# Substitutions in a minibinder against glutaredoxin-1

The target was glutaredoxin-1 from *Steinernema carpocapsae*. Its site was largely helical, with aromatic and aliphatic side chains bordered by polar and charged ones.

Target sequence: MLLSEADFNVYNSQLAKSLSKQSNSRSQPLEQAQARSNISDATLLIMSSVFSRLSALFSTRASAARSPETMASVKSYVDELIASKKVVVFSKSYCPYCHKAKAALESFNLAPGAMDWIEIEQREDMGAIQDYMAEITGGRSVPRVFINGKFLGGGDDTVAAKKNGSLEAKLKEAGLL

Starting binder, 72 residues in four helices: SVIEEMFQFLREALPGELSEAEMQRELDILRDELSQLSDEQVRAMLNAMRRMRRRGATREQYHRFWERAANQ

The predicted pose of the binder on its target:
Amino acid sequence: MLLSEADFNVYNSQLAKSLSKQSNSRSQPLEQAQARSNISDATLLIMSSVFSRLSALFSTRASAARSPETMASVKSYVDELIASKKVVVFSKSYCPYCHKAKAALESFNLAPGAMDWIEIEQREDMGAIQDYMAEITGGRSVPRVFINGKFLGGGDDTVAAKKNGSLEAKLKEAGLL
Amino acid sequence: SVIEEMFQFLREALPGELSEAEMQRELDILRDELSQLSDEQVRAMLNAMRRMRRRGATREQYHRFWERAANQ
């Protein structure tokens, strides 16, 4: 609530500036101001429609349930990949925590094919994968790092495991070092 | 474009909520409306959501933010 209030105040300031620029056509007579006002009204109606659509997209009450076929397919895919006796990471390419985890794992110069790095953000089943991640790991967030079929953790956990030596130990135990 | 940046953000921010087909239908509708706004106006919306993402906003917080905006 407090964070959304600060963000809302910043947005309103930027919106007011944008609308002022749209209507700021110099010191014109009132007739020009009336015409600019009409343009602003149409813009505000479009903005209101966009806001309503964005609100609906983020609504948890409108979330569609995943089909049993989709979840069964995702479970099969994830379970088979994790069981591959490799490092498997589910990731999104824009995520800073994923970048930290990748740097930690790449510091060990693993053999080619020892790590499957899965970027999920462009996948049709991205949400189903994250739902399954929540089921088997307790969290939807990326990265989700698995070594030799066992969940290691997220990005912070991976960095901590590198710092304390347990990441190297787990990689050696898996036969990847 | 700023509209494509907005769409990329929405795909990243709505994990597991819509199938790709459902997402694409919603984005097509949104494109028609966003194309009637200036790039600056669309970027302001995108920047607001990017700030919220940096602060770890939940999906419910995004929902309430835009609900509030729609009711202003």
């Amino acid at each position: 609530m407090l964070l959304s209030e600060a963000d809302f105040n910043v947005y309103n300031s930027q919106l007011a500036k944008s609308l002022s620029k749209q209507s700021n056509s110099r010191s014109q007579p009132l007739e020009q101001a009336q015409a600019r006002s009409n343009i602003s009204d149409a813009t505000l109606l479009i903005m209101s429609s966009v806001f309503s659509r964005l609100s609906a997209l983020f609504s948890t009450r409108a979330s569609a349930a995943r089909s049993p076929e989709t979840m069964a397919s995702v479970k099969s895919y994830v379970d088979e990949l994790i069981a591959s006796k490799k490092v498997v990471v589910f990731s999104k390419s824009y995520c800073p925590y994923c970048h930290k985890a990748k740097a930690a794992l790449e510091s060990f110069n693993l053999a080619p094919g020892a790590m499957d790095w899965i970027e999920i953000e462009q996948r049709e089943d991205m949400g189903a994968i994250q739902d399954y991640m929540a089921e088997i790991t307790g969290g939807r967030s990326v990265p989700r790092v698995f070594i030799n079929g066992k969940f290691l953790g997220g990005g912070d956990d991976t960095v901590a495991a590198k710092k304390n030596g347990s990441l190297e130990a787990k990689l050696k135990e898996a036969g990847l070092l | 474009s700023v509209i494509e940046e907005m769409f990329q953000f929405l795909r990243e921010a709505l994990p597991g909520e819509l199938s790709e087909a459902e997402m694409q239908r919603e984005l097509d509708i949104l494109r028609d409306e966003l194309s009637q706004l200036s790039d600056e106006q669309v970027r302001a919306m995108l920047n607001a959501m990017r700030r919220m993402r940096r602060r770890g906003a939940t999906r419910e917080q995004y929902h309430r933010f835009w609900e509030r905006a729609a009711n202003q």

All structures and outcomes were computed predictions, not measurements. Each round applied substitutions to the binder, starting from the best design so far, and was judged against that design.

## Round 1: isoleucine 29 to alanine, alanine 69 to methionine

Ile29 in helix 2 lay against target Arg53, and Ala69 in helix 4 against target Phe51. The pair was predicted to be neutral and was dropped. Met69 reached target Phe8 and Tyr11 as well, perhaps offsetting Ala29's reduced contact.

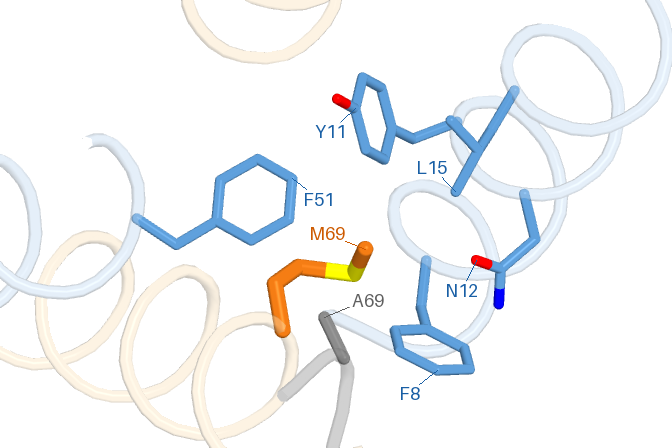
Alanine 69 to methionine near target Phe8, Tyr11 and Phe51, with the old side chain gray, the new orange and target residues blue. Only one of the repeated predictions is pictured each time, with dashes for its possible hydrogen bonds; the text follows the consensus of the predictions, so the two can differ.

## Round 2: alanine 13 to glutamate, glutamates 60 and 67 to glutamine

Ala13 in helix 1 touched target Phe58, while Glu60 and Glu67 in helix 4 grazed target Thr60 and Ser55, respectively. Predicted binding was essentially unchanged, so nothing was kept. None of the new residues made firm contact, which may explain this.

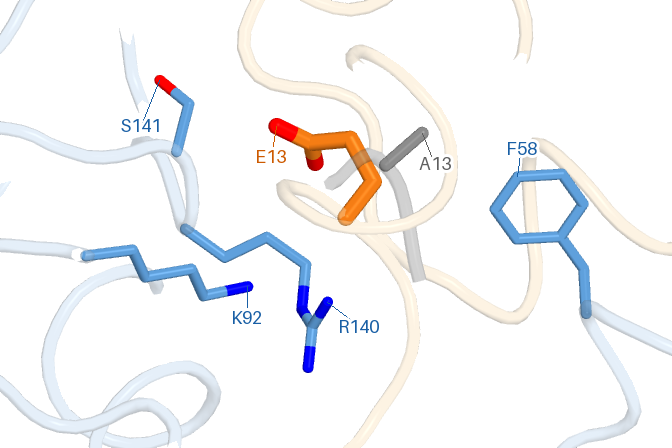
Alanine 13 to glutamate near target Phe58 and Arg140.

## Round 3: alanine 44 to leucine, arginine 59 to serine

Ala44 in helix 3 touched target Tyr11, and Arg59 in helix 4 hydrogen-bonded to the backbone of target Phe58 and Ser59. The predicted effect was positive, and both substitutions were kept. The binder shifted, Ser59 gave up those bonds, and Leu44 added target Gln14. Fuller packing by leucine or the room freed by serine could have been responsible.

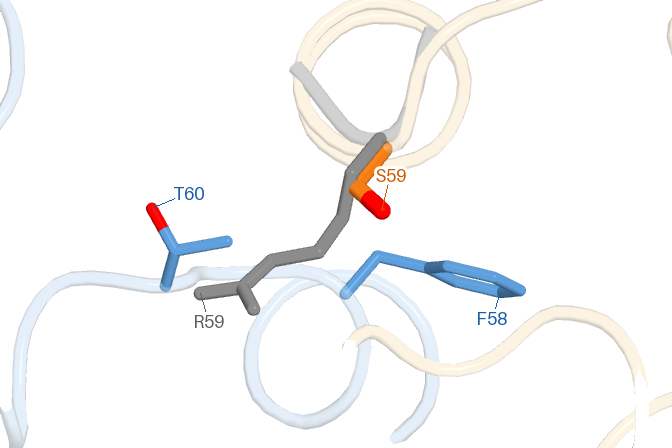
Arginine 59 to serine near target Phe58 and Thr60, with the old binder overlaid on the new pose.

## Round 4: leucine 30 to isoleucine, glutamate 40 to glutamine, phenylalanine 65 to tyrosine

Leu30 in helix 2 met target Val50 and Arg53, and Glu40 in helix 3 skimmed target Ser18 and Lys21. Phe65 in helix 4 sat against target Asp7, Phe8 and Tyr11. This variant was a far poorer predicted binder and was discarded. It could not be placed reliably, so no contacts explained the loss.

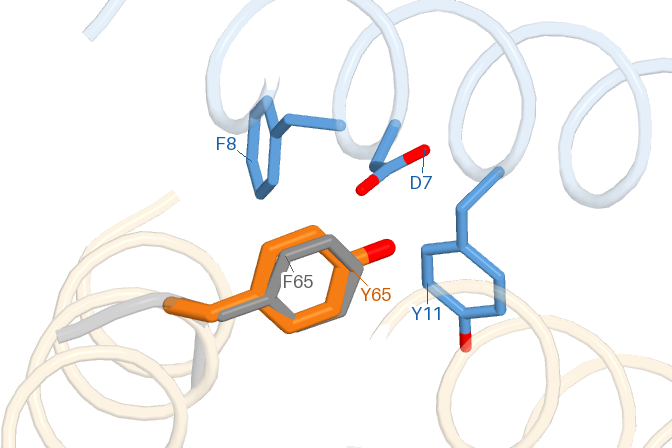
Phenylalanine 65 to tyrosine, overlaid on the earlier pose beside target Asp7, Phe8 and Tyr11.

## Round 5: alanine 13 to glutamate, glutamate 33 to glutamine, tryptophan 66 to alanine

Ala13 touched target Phe58, and Glu33 in helix 2 paired with target Arg53. Trp66 in helix 4 spanned target Tyr11, Phe51, Leu54, Ser55 and Phe58. The predicted effect was neutral, and the set was dropped. Ala66 covered less surface and Gln33 lost the salt bridge, but new bridges from Glu13 to target Arg140 and binder Glu26 to target Arg53 may have compensated.

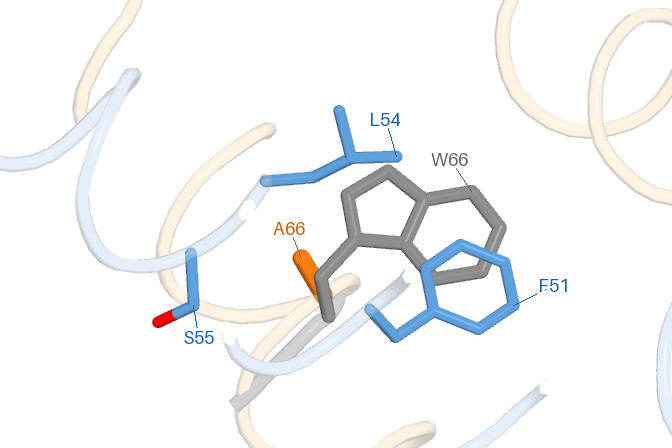
Tryptophan 66 to alanine near target Phe51, Leu54 and Ser55, with the old binder overlaid on the new pose.

## Round 6: leucine 10 to valine, glutamine 36 to methionine, alanine 48 to glycine

Leu10 in helix 1 rested on target Leu54 and Phe58, Gln36 in helix 2 on target Ile46, and Ala48 in helix 3 on target Tyr11. Predicted to bind far more weakly, the variant was rejected. Its placement was uncertain, though valine's shorter reach and glycine's tendency to loosen helices were plausible causes.

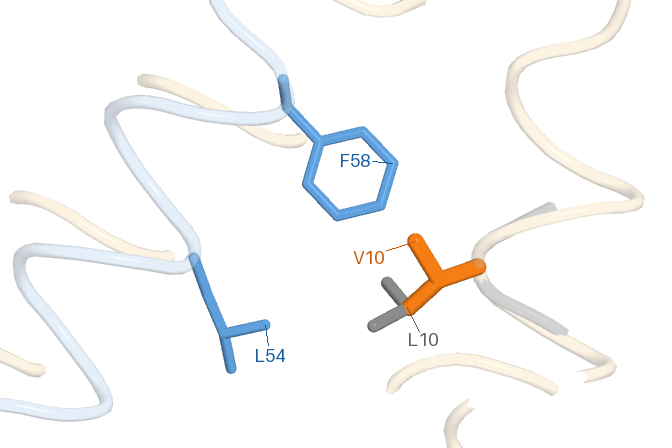
Leucine 10 to valine, overlaid on the earlier pose beside target Leu54 and Phe58.

## Round 7: glutamate 17 to valine, glutamate 33 to glutamine, tryptophan 66 to alanine

Loop residue Glu17 hydrogen-bonded to target Ser63, while Glu33 and Trp66 had the contacts described in round 5. These substitutions were expected to help and were carried forward. In a shifted pose, Val17 lay against target Thr60 and Arg61, Gln33 kept a bond to target Ser49, and Ala66 touched target Leu54 and Ser55. Because round 5 shared the latter two substitutions, the difference probably came from valine's packing or from retaining Ala13.

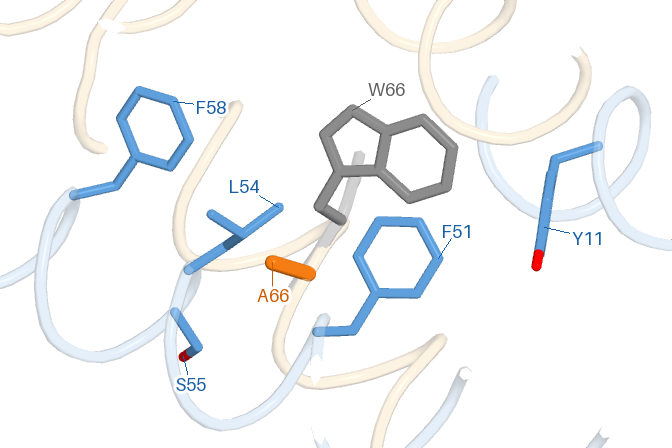
Tryptophan 66 to alanine among target Tyr11, Phe51, Leu54, Ser55 and Phe58.

## Round 8: glutamate 26 to alanine, alanine 48 to leucine, arginine 68 to tyrosine

Glu26 in helix 2 formed a salt bridge with target Arg53, as did Arg68 in helix 4 with target Glu5. Ala48 faced target Tyr11. The predicted effect was strongly negative, and nothing was retained. No dependable pose emerged, but lost charge pairs or crowding by leucine might have contributed.

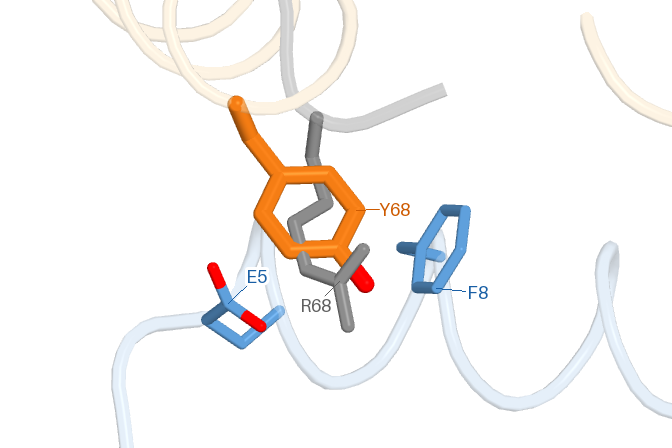
Arginine 68 to tyrosine, overlaid on the earlier pose beside target Glu5 and Phe8.

## Round 9: glutamine 36 to leucine, histidine 63 to asparagine, glutamate 67 to lysine

Gln36 touched target Ile46, and Glu67 grazed target Ser55. His63 in helix 4 bonded to that serine and lay against target Phe58 and Ser59. The result was a poorer predicted binder and was set aside. Leu36 and Lys67 made much the same contacts as before, whereas Asn63 kept a hydrogen bond but lost the ring's packing, a possible cause.

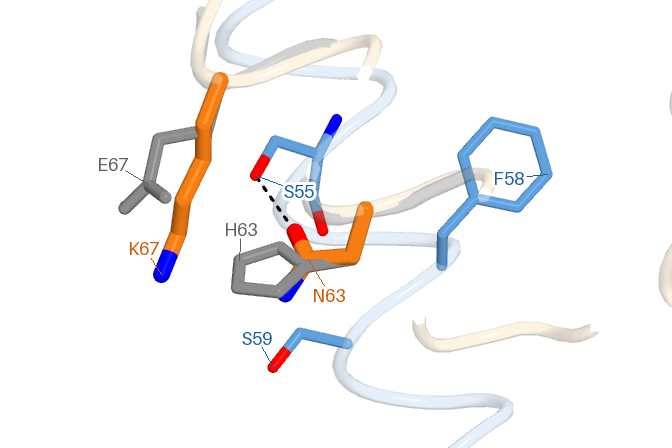
Histidine 63 to asparagine and glutamate 67 to lysine near target Ser55, Phe58 and Ser59.

## Round 10: glutamine 41 to leucine, methionine 49 to leucine, glutamate 67 to aspartate

In helix 3, Gln41 touched target Thr43 and Met49 touched target Leu54; Glu67 still only brushed target Ser55. The combination was predicted to be beneficial and was adopted. Leu41 settled against target Met47, Leu49 made little contact, and Asp67 gained a salt bridge to target Lys92 and a hydrogen bond to target Tyr94. The nonpolar match, the polar links or both may have accounted for the gain.

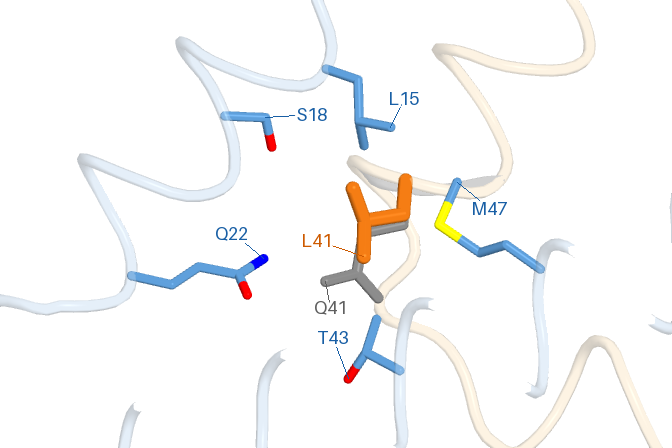
Glutamine 41 to leucine near target Thr43 and Met47, with the old binder overlaid on the new pose.

## Round 11: alanine 13 to glutamate, glutamate 26 to asparagine

Ala13 now lightly touched target Phe58 and Arg61, and Glu26 paired with target Arg53. These changes were expected to hurt and were dropped. Glu13 gained a salt bridge to target Arg61, while Asn26 held target Arg53 by a hydrogen bond. The charge pair lost may have mattered more than the one gained.

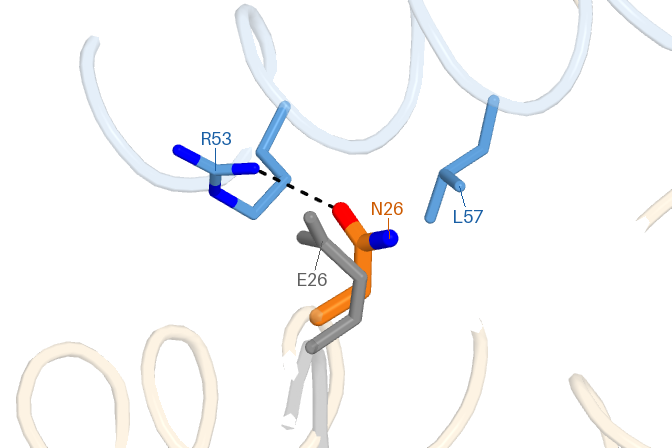
Glutamate 26 to asparagine near target Arg53 and Leu57.

## Round 12: glutamine 33 to histidine, glutamate 40 to arginine, methionine 45 to asparagine

Gln33 and Glu40 hydrogen-bonded to target Ser49 and Ser18, respectively. Met45 in helix 3 nestled among target Met47, Val50 and Phe51. The set was predicted to be highly deleterious and was discarded. Without a trustworthy pose, the polar asparagine facing a hydrophobic patch was only a suspect.

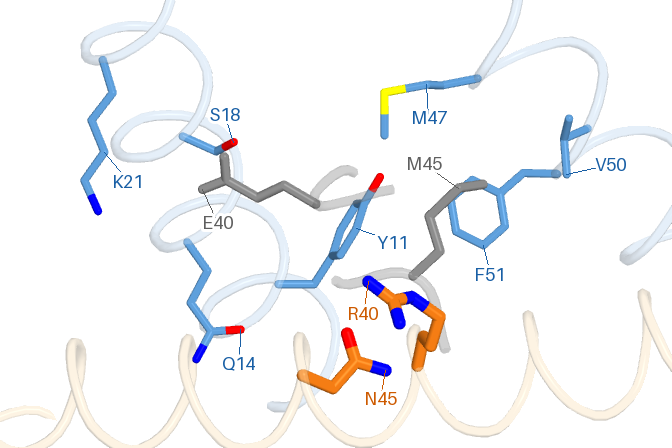
Methionine 45 to asparagine and glutamate 40 to arginine, overlaid on the earlier pose near target Ser18, Met47, Val50 and Phe51.

## Round 13: methionine 45 to isoleucine, phenylalanine 65 to tyrosine, aspartate 67 to isoleucine

Met45 occupied that same patch, Phe65 met target Asp7, Phe8, Tyr11 and Phe51, and Asp67 held target Lys92 and Tyr94. The variant was predicted to bind much more weakly and was rejected. Ile45 lost target Val50, Tyr65 lost target Asp7 and Tyr11, and Ile67 could not form aspartate's polar links. Any of these could have contributed.

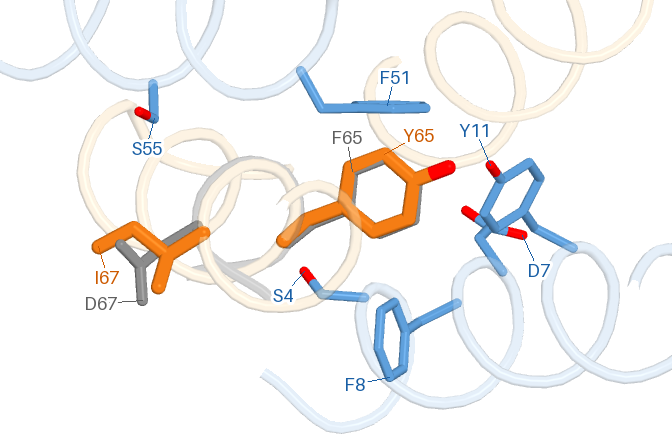
Phenylalanine 65 to tyrosine and aspartate 67 to isoleucine near target Phe8, Phe51 and Ser55, with the old binder overlaid on the new pose.

## Round 14: leucine 37 to asparagine, methionine 52 to alanine

Loop residue Leu37 covered target Ile46 and Met47, and Met52 in helix 3 touched target Asp7. A large negative effect was predicted, so neither substitution was kept. Both replacements scarcely reached the target, suggesting that nonpolar bulk mattered at one or both positions.

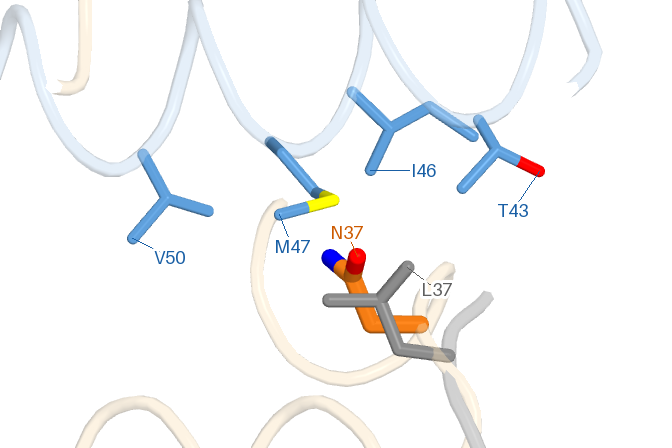
Leucine 37 to asparagine near target Ile46, Met47 and Val50.

## Round 15: methionine 6 to phenylalanine, aspartate 32 to glutamate, arginine 64 to lysine

Met6 in helix 1 and Asp32 in helix 2 lacked lasting target contacts. Arg64 in helix 4 touched target Leu2, Ser4 and Met126 and bonded to the backbone of target Glu121 and Arg123. This variant was predicted to bind more tightly and was kept. Phe6 reached target Leu54, Glu32 stayed off the interface, and Lys64 retained only target Arg123 and Met126. The added aromatic packing was a plausible cause, though it was not tested alone.

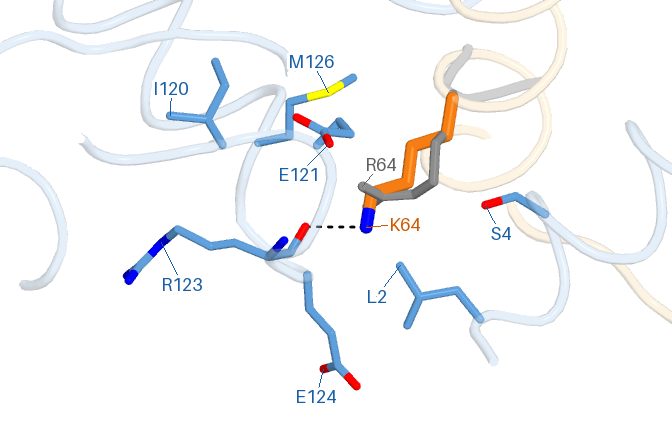
Arginine 64 to lysine near target Glu121, Arg123 and Met126.

## The resulting design

The best design overall combined rounds 3, 7, 10 and 15 and was a far better predicted binder than the start.

Final sequence: SVIEEFFQFLREALPGVLSEAEMQRELDILREQLSQLSDELVRLMLNALRRMRRRGATSEQYHKFADRAANQ

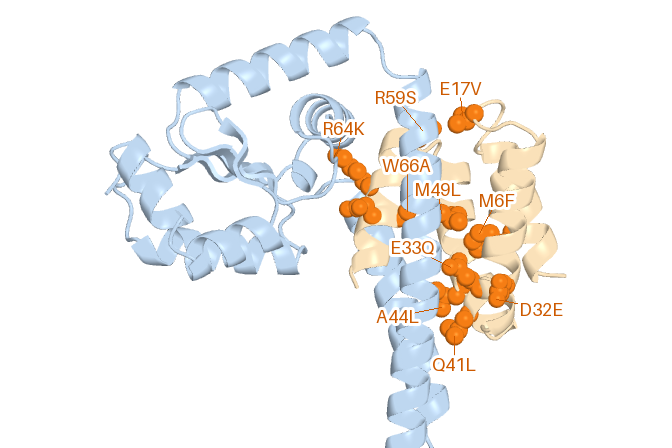
The final complex, with the target pale blue, the binder pale orange and substituted side chains as orange spheres.

## What this target wants from a binder

The predictions favored broad nonpolar coverage: binder Phe6 and Leu10 on target Leu54, binder Leu37, Leu41 and Met45 around target Met47, and binder Leu44 and Phe65 on target Tyr11. Binder Val17 suited the stretch at target Thr60 and Arg61, and small residues sufficed at binder positions 59 and 66. The favored polar partners were Glu26 for target Arg53, Asp67 for target Lys92 and Tyr94, and His63 against target Phe58 and Ser59.

Because substitutions came in groups, the cautions are tentative. The predictions disfavored binders with asparagine at 37, 45 or 63, tyrosine at 65, a shorter side chain at 10, no charge at 26, or glycine or leucine in place of Ala48.